Target, a gammaproteobacterial formate dehydrogenase (possibly a single domain): MSVKQINHLVKMANQIALNMAAWGDEEAVAEKTGEHIEKFWTRAMREQLLDFWRAGGEDLCPVVCRVLASMDETN

Starting binder: DEEEEINEADIKLAQALLILLNNIKKIVKKLGKKEAKKLVKKAAKKLYPADDGQQEKAEKYFDELIDEVEELLAEEEQ

Backbone model:
Amino acid sequence: MSVKQINHLVKMANQIALNMAAWGDEEAVAEKTGEHIEKFWTRAMREQLLDFWRAGGEDLCPVVCRVLASMDETN
Amino acid sequence: DEEEEINEADIKLAQALLILLNNIKKIVKKLGKKEAKKLVKKAAKKLYPADDGQQEKAEKYFDELIDEVEELLAEEEQ
């Protein structure tokens, strides 16, 4: 895992969440954000972002943290 | 470890899908729903040229998103 790769994942996840802000409250935004990641990110990308969040998750926005907490619970 | 390694092509693909997402509201506003869906179909073929299943998944996702965006744009015009 490279620092550039994880920085890309963090930025992309936060940007997905920003795009979903119009769909409603934080719960609705998290649902739309998680749907995109689950459908289009590879398992390796999802797992690395999840591991990054577990290790502290610097720079992840609250919506993305909510998505990752939800993924952790269902795994 | 190979399991920790992410393919750069996978990141580039995810970035391309995000760029499409970032622009979907503008595309729908400028071109309308039907033309936006035609553009998504073309984009999905470019993104997944050898994987019809992933093309269909992307088309279905963005087609639904376009319908929702059209509704959101109608609310803004009130």
């Amino acid at each position: 895992m490279s620092v550039k790769q994880i920085n890309h994942l963090v930025k992309m996840a936060n940007q997905i969440a920003l795009n979903m802000a119009a769909w409603g409250d934080e719960e609705a935004v998290a649902e739309k954000t998680g749907e995109h990641i689950e459908k289009f990110w590879t398992r390796a990308m999802r797992e690395q972002l999840l591991d990054f969040w577990r290790a502290g998750g610097e720079d992840l926005c609250p919506v993305v943290c909510r998505v990752l907490a939800s993924m952790d619970e269902t795994n | 470890d190979e399991e920790e390694e992410i393919n750069e092509a996978d990141i580039k693909l995810a970035q391309a899908l995000l760029i499409l997402l970032n622009n979907i509201k503008k595309i729908v506003k400028k071109l309308g729903k039907k033309e936006a869906k035609k553009l998504v179909k073309k984009a999905a073929k470019k993104l997944y040229p050898a994987d019809d299943g992933q093309q269909e998944k992307a088309e279905k996702y963005f087609d639904e998103l376009i319908d929702e965006v059209e509704e959101l744009l109608a609310e803004e015009e009130q």

The site is mostly helical. Binder helix 1 runs along target Q5, H8, M12 and N19, while binder helix 3 meets target W23, K32, H36 and K39. Both reach the ring of target F40. All structures and binding effects here are predicted by computation, and none is measured. Every edit is to the binder, and each candidate is built from and compared with the best design so far.

## Candidate 1

What do E4D, V69L and L72I do?

Predicted affinity is higher, and all three edits carry forward. The shorter D4 loses a backbone hydrogen bond to target Q48. Positions 69 and 72 still rest against target W23, perhaps fitting its indole better. Binder K25 replaces N22 in hydrogen bonding to target N19, and binder F62 gains target F40. No single edit can be credited.

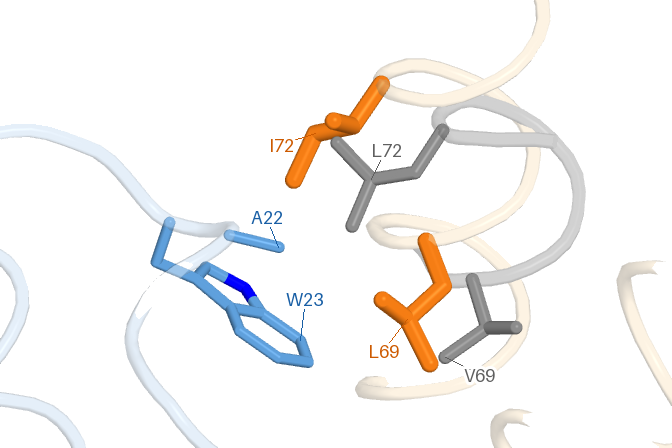
L72I and V69L beside target A22 and W23, with old side chains gray, new ones orange and target residues blue. In every panel, a dashed line is a polar contact in that particular model; the text goes by what most predictions agree on, which may be fewer bonds.

## Candidate 2

How do D10Q, Y61R and L65F fare?

Predicted affinity is much lower. Q10 leaves target T42, and F65 leaves target W23. Binder Y61 lies against target E35, H36, K39 and F40, hydrogen bonding to H36, whereas R61 keeps only K39. A flexible cation probably substitutes poorly for that ring.

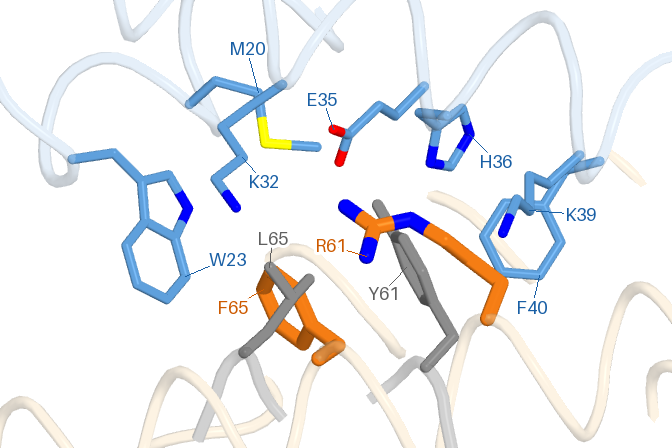
Y61R and L65F with target W23, H36, K39 and F40.

## Candidate 3

What follows from D4E and K57R?

Predicted affinity is essentially unchanged, so neither is kept. E4 regains the backbone hydrogen bond to target Q48 but approaches the like-charged target E47. R57 preserves lysine's contacts with target K39, also with like charges close together. Gains and penalties may cancel.

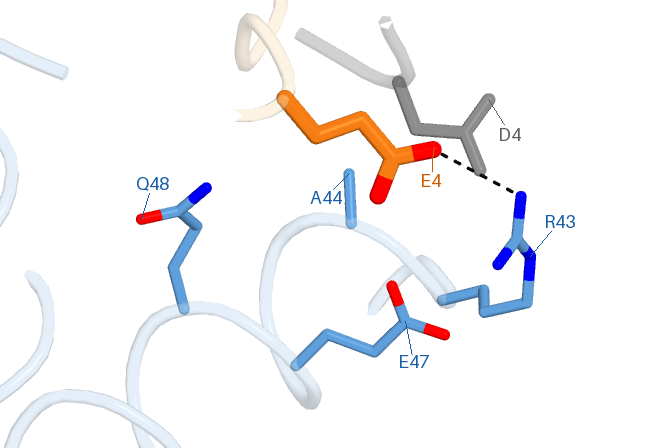
D4E near target R43, A44, E47 and Q48.

## Candidate 4

What happens with L21F, Y48V and L69M?

They lower predicted affinity. F21 still touches target N19 and M20, M69 still touches target W23, and V48 loses a marginal contact with target F40. Binder K25 lets go of target N19, possibly because the larger ring one turn away disturbs it.

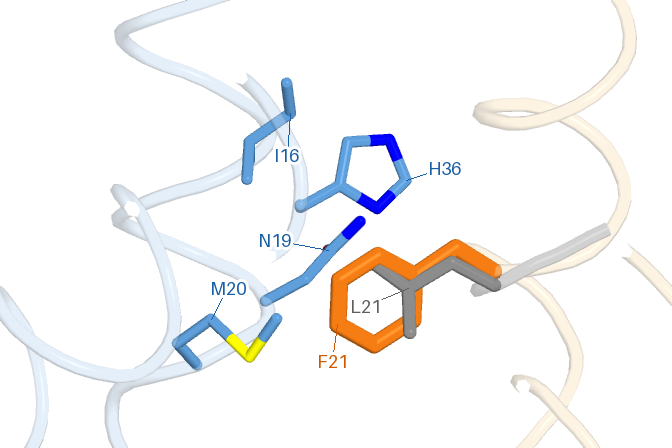
L21F among target I16, N19, M20 and H36.

## Candidate 5

Where do I11S and L21Y lead?

To far lower predicted affinity, with no reliable bound arrangement. Serine removes most of the hydrocarbon that meets target Q5 and H8, and tyrosine enlarges the side chain facing target N19 and M20. Either could be responsible.

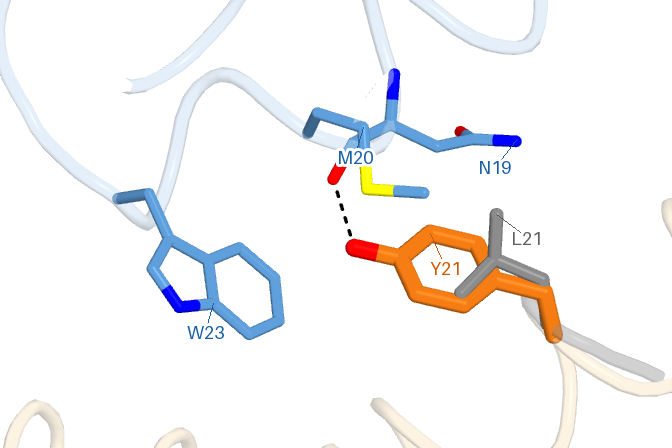
L21Y with target N19, M20 and W23.

## Candidate 6

What if L21Y comes with Q15K?

Predicted affinity is again much lower. K15 hydrogen bonds to target H8, and Y21 to the backbone of target N19. However, position 21 loses target M20, and binder K25 loses target N19. Suspicion falls on the recurring tyrosine, although it is never tested alone.

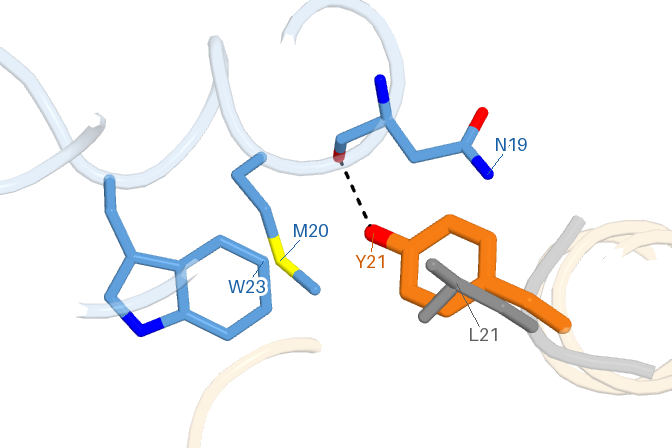
L21Y beside target N19, M20 and W23.

## Candidate 7

What is the effect of I6M and D10N?

The pair gives higher predicted affinity and carries forward. M6 gives up isoleucine's contacts with target Q5, L9, A44, M45 and Q48, while the neutral N10 stays on target T42. Binder N7 now meets target M1, binder E8 hydrogen bonds to target Q5, and binder I11 reaches target L9. Binder E64 is also no longer close to the like-charged target E35. These adjustments may outweigh the loss, but the contacts alone do not settle why.

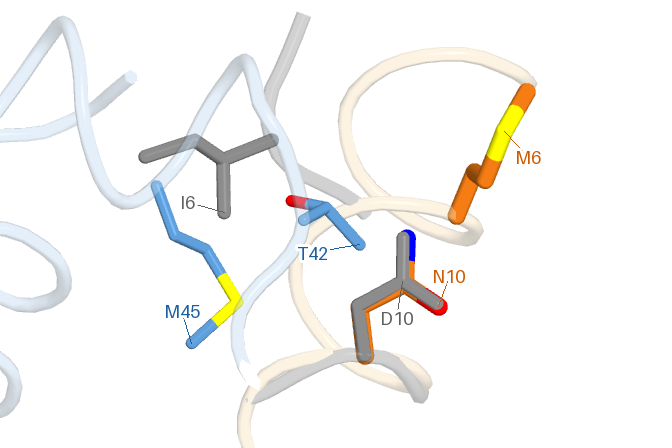
I6M and D10N near target T42 and M45, with the old binder laid onto the new pose.

## Candidate 8

How does the design respond to N7Q, L17R and K25Q?

Its predicted affinity is lower. Q7 keeps target M1, R17 adds a hydrogen bond to the backbone of target F40, and Q25 adds one to target N19. Yet binder E8 loses target Q5, and binder F62 loses target F40. Placing a charge against that nonpolar patch may cost more than the new bonds repay.

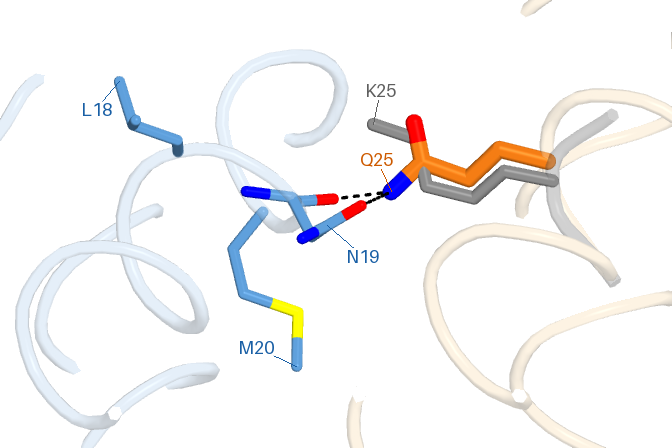
K25Q alongside target L18, N19 and M20.

## Candidate 9

What comes of N10T and I72L?

Lower predicted affinity results. T10 keeps target T42 and L72 keeps target W23. Binder residues 3 to 5 gain polar contacts with target T42 and R43, but the recently gained contacts with target M1, Q5 and L9 disappear, which may be a poor exchange.

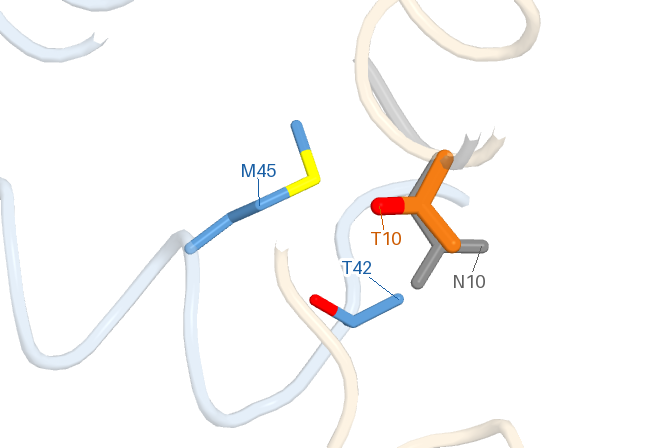
N10T next to target T42 and M45.

## Candidate 10

What do K25Y and Y61D change?

They make predicted affinity much lower. Y25 loses target N19 and only grazes target A22. D61 forms a salt bridge with target K39 but loses both packing and hydrogen bonding with target H36. The charge pair apparently cannot cover these losses.

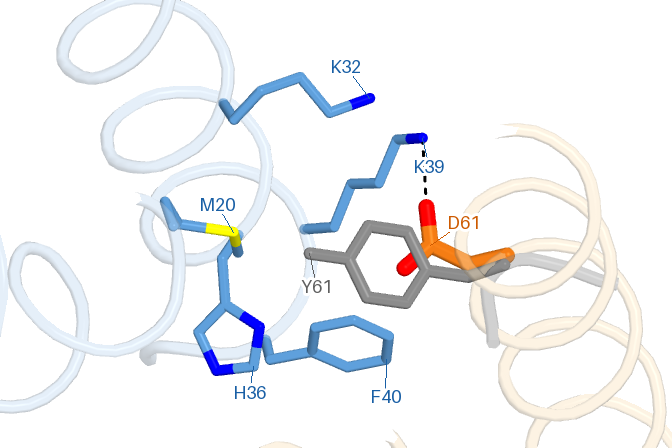
Y61D facing target H36, K39 and F40.

## Candidate 11

How do A14P, L39I and Q54M compare?

Predicted affinity comes out lower. Position 14 trades target M12 for M45, M54 gains target F40, and binder position 39 remains off the interface. Proline lacks a backbone hydrogen bond donor and may distort helix 1, which loses contacts with target M1 and Q5.

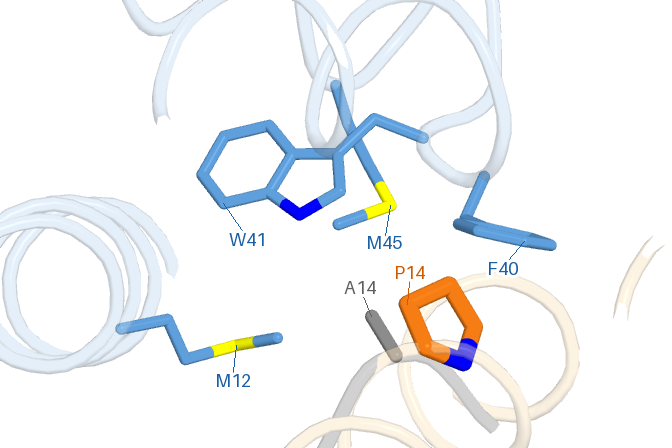
A14P among target M12, F40, W41 and M45.

## Candidate 12

What about I11T and A14I?

Predicted affinity is far lower. I14 extends beyond target M12 to F40, W41 and M45, while T11 hydrogen bonds to target Q5 but loses target L9 and M45. The extra contacts at 14 may reflect crowding, and threonine offers less nonpolar surface at 11.

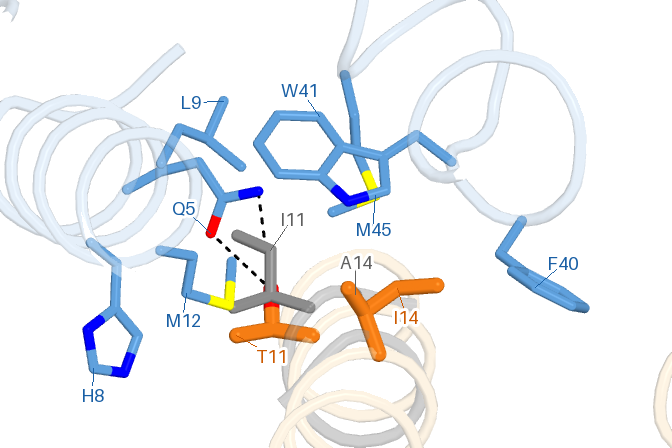
I11T and A14I with target Q5, L9, M12, F40, W41 and M45.

## Candidate 13

Where do Y61M and I72F leave the design?

At much lower predicted affinity, and without a dependable placement on the target. Methionine lacks the ring and hydroxyl that tyrosine presents to target H36, and phenylalanine adds bulk by target W23. Both explanations remain tentative.

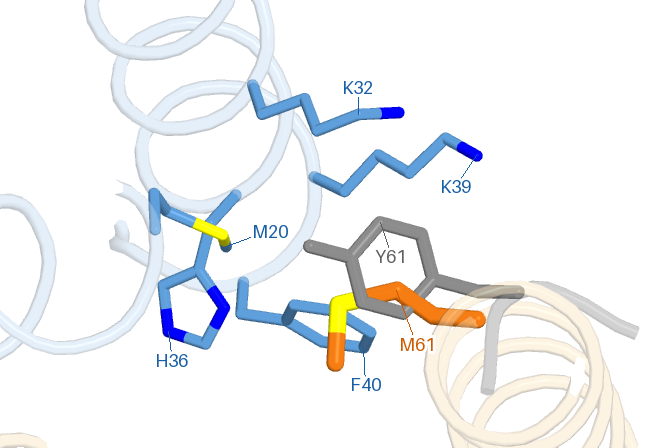
Y61M near target H36, K39 and F40.

## Candidate 14

What results from L17N, Y48D and E68Q?

Together they lower predicted affinity. N17 sets a polar amide against target F40, which binder positions 48 and 62 no longer touch. Q68 hydrogen bonds to target W23 and K32 but cannot keep the salt bridge to the latter. Both the lost nonpolar cover and the lost charge pair could matter.

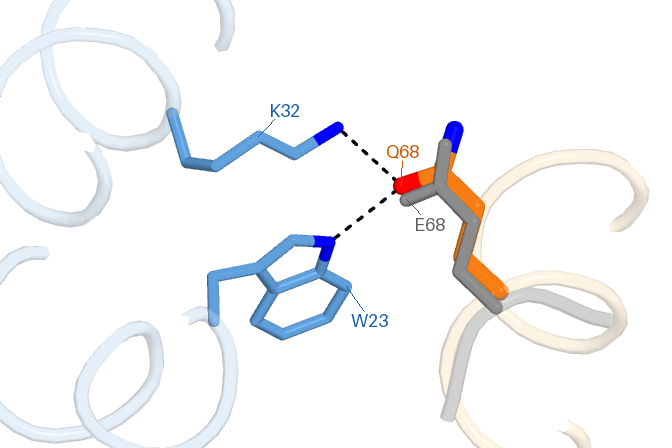
E68Q beside target W23 and K32.

## Candidate 15

How do N10Y, Q15L and L69I turn out?

Predicted affinity is sharply lower, though they keep their respective target partners, T42, M12 and W23. L15 cannot make glutamine's hydrogen bond to target H8, and hydrogen bonds to target Q5 and N19 also vanish. Helix 1 may depend on these polar anchors.

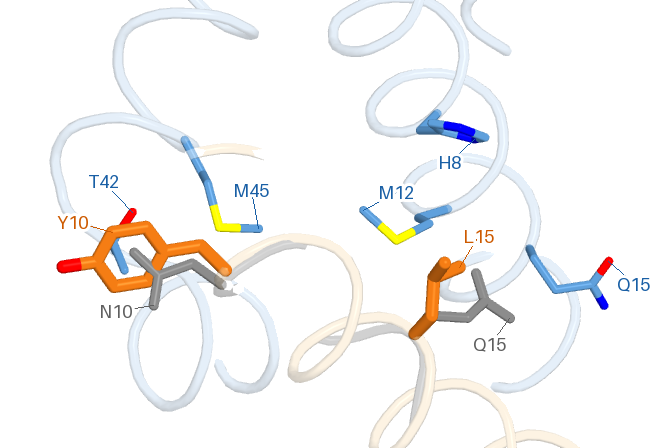
N10Y and Q15L with target H8, M12 and T42.

## Candidate 16

What do L21T, E68I and I72W bring?

Far lower predicted affinity, and a complex too uncertain for its contacts to be read. Threonine shortens the side chain facing target M20, isoleucine cannot hydrogen bond to target W23 or K32, and tryptophan may crowd the same region.

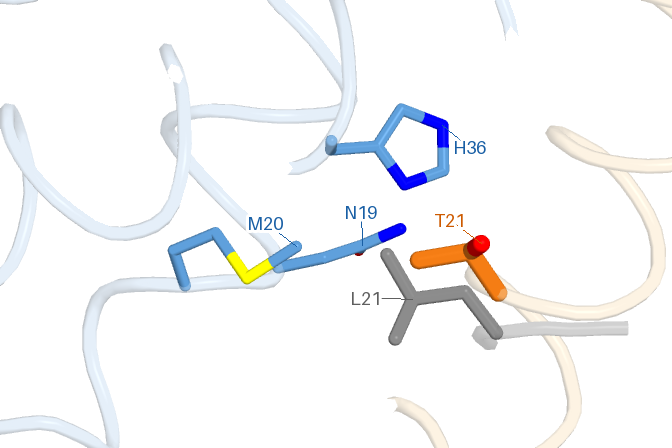
L21T near target N19, M20 and H36.

## Candidate 17

What happens after Y48A and F62S?

Predicted affinity is much lower. Both positions lose touch with target F40 and the binder shifts, bringing its E64 and L65 onto that ring. The two aromatics may support the binder's own fold as well as the interface.

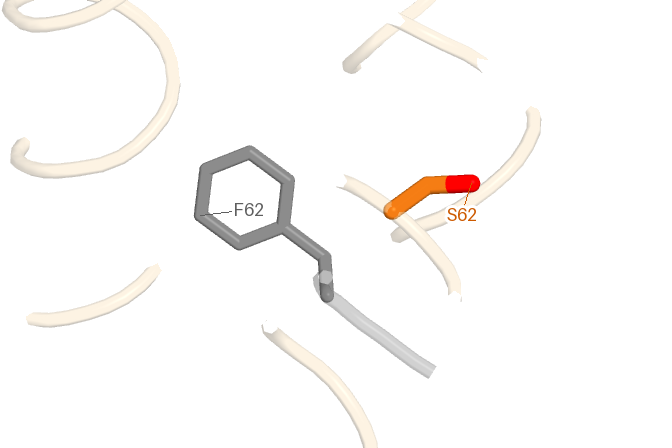
F62S, with the old binder laid onto the new pose and no target residue close enough to draw.

## Candidate 18

How do K25P, Y61S and L69I perform?

They give far lower predicted affinity, with no trustworthy binding geometry. Proline may disrupt the helix beside target N19, and serine removes the ring that meets target H36, K39 and F40. The edit facing target W23 is chemically milder, but its share is unknown.

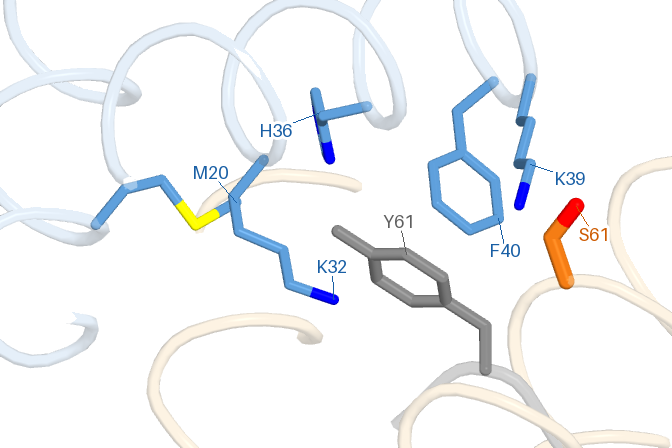
Y61S with target H36, K39 and F40.

## The resulting design

Candidate 7 is the best overall, carrying E4D, I6M, D10N, V69L and L72I.

Its sequence: DEEDEMNEANIKLAQALLILLNNIKKIVKKLGKKEAKKLVKKAAKKLYPADDGQQEKAEKYFDELIDELEEILAEEEQ

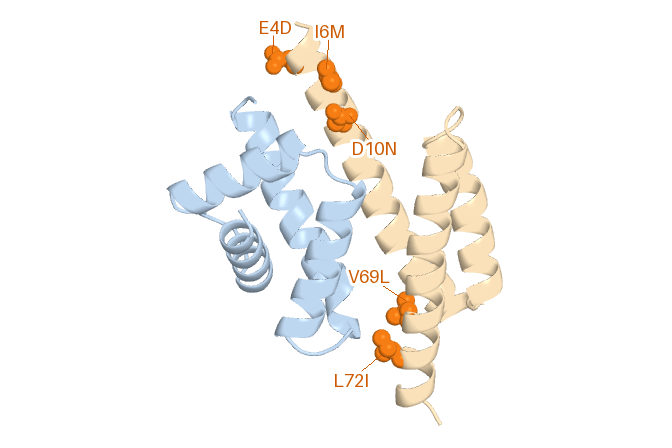
The whole final complex, with the target pale blue, the binder pale orange and side chains that differ from the start as orange spheres.

## What this target wants

Because the edits always come in groups, preferences at single positions are inferences. On binder helix 1, the predictions favor a nonpolar face: I11 against target L9 and M45, a small A14 and a larger L18 against target M12, L17 against target F40, and a medium-sized L21 against target M20. Binder E8, Q15 and K25 add hydrogen bonds to target Q5, H8 and N19, and binder N10 rests on target T42.

On helix 3, they favor aromatic Y61 and F62 around target F40, with the tyrosine bonding to target H36. Aliphatic binder L65, L69 and I72 surround target W23, and acidic binder E68 engages both that indole and target K32.

The predictions disfavor designs that replace Y61, put an aromatic at 21, enlarge 14, make 11 or 17 polar, strip the rings from 48 and 62, or place proline in helix 1. An added hydrogen bond or salt bridge often fails to raise predicted affinity when existing packing is lost with it.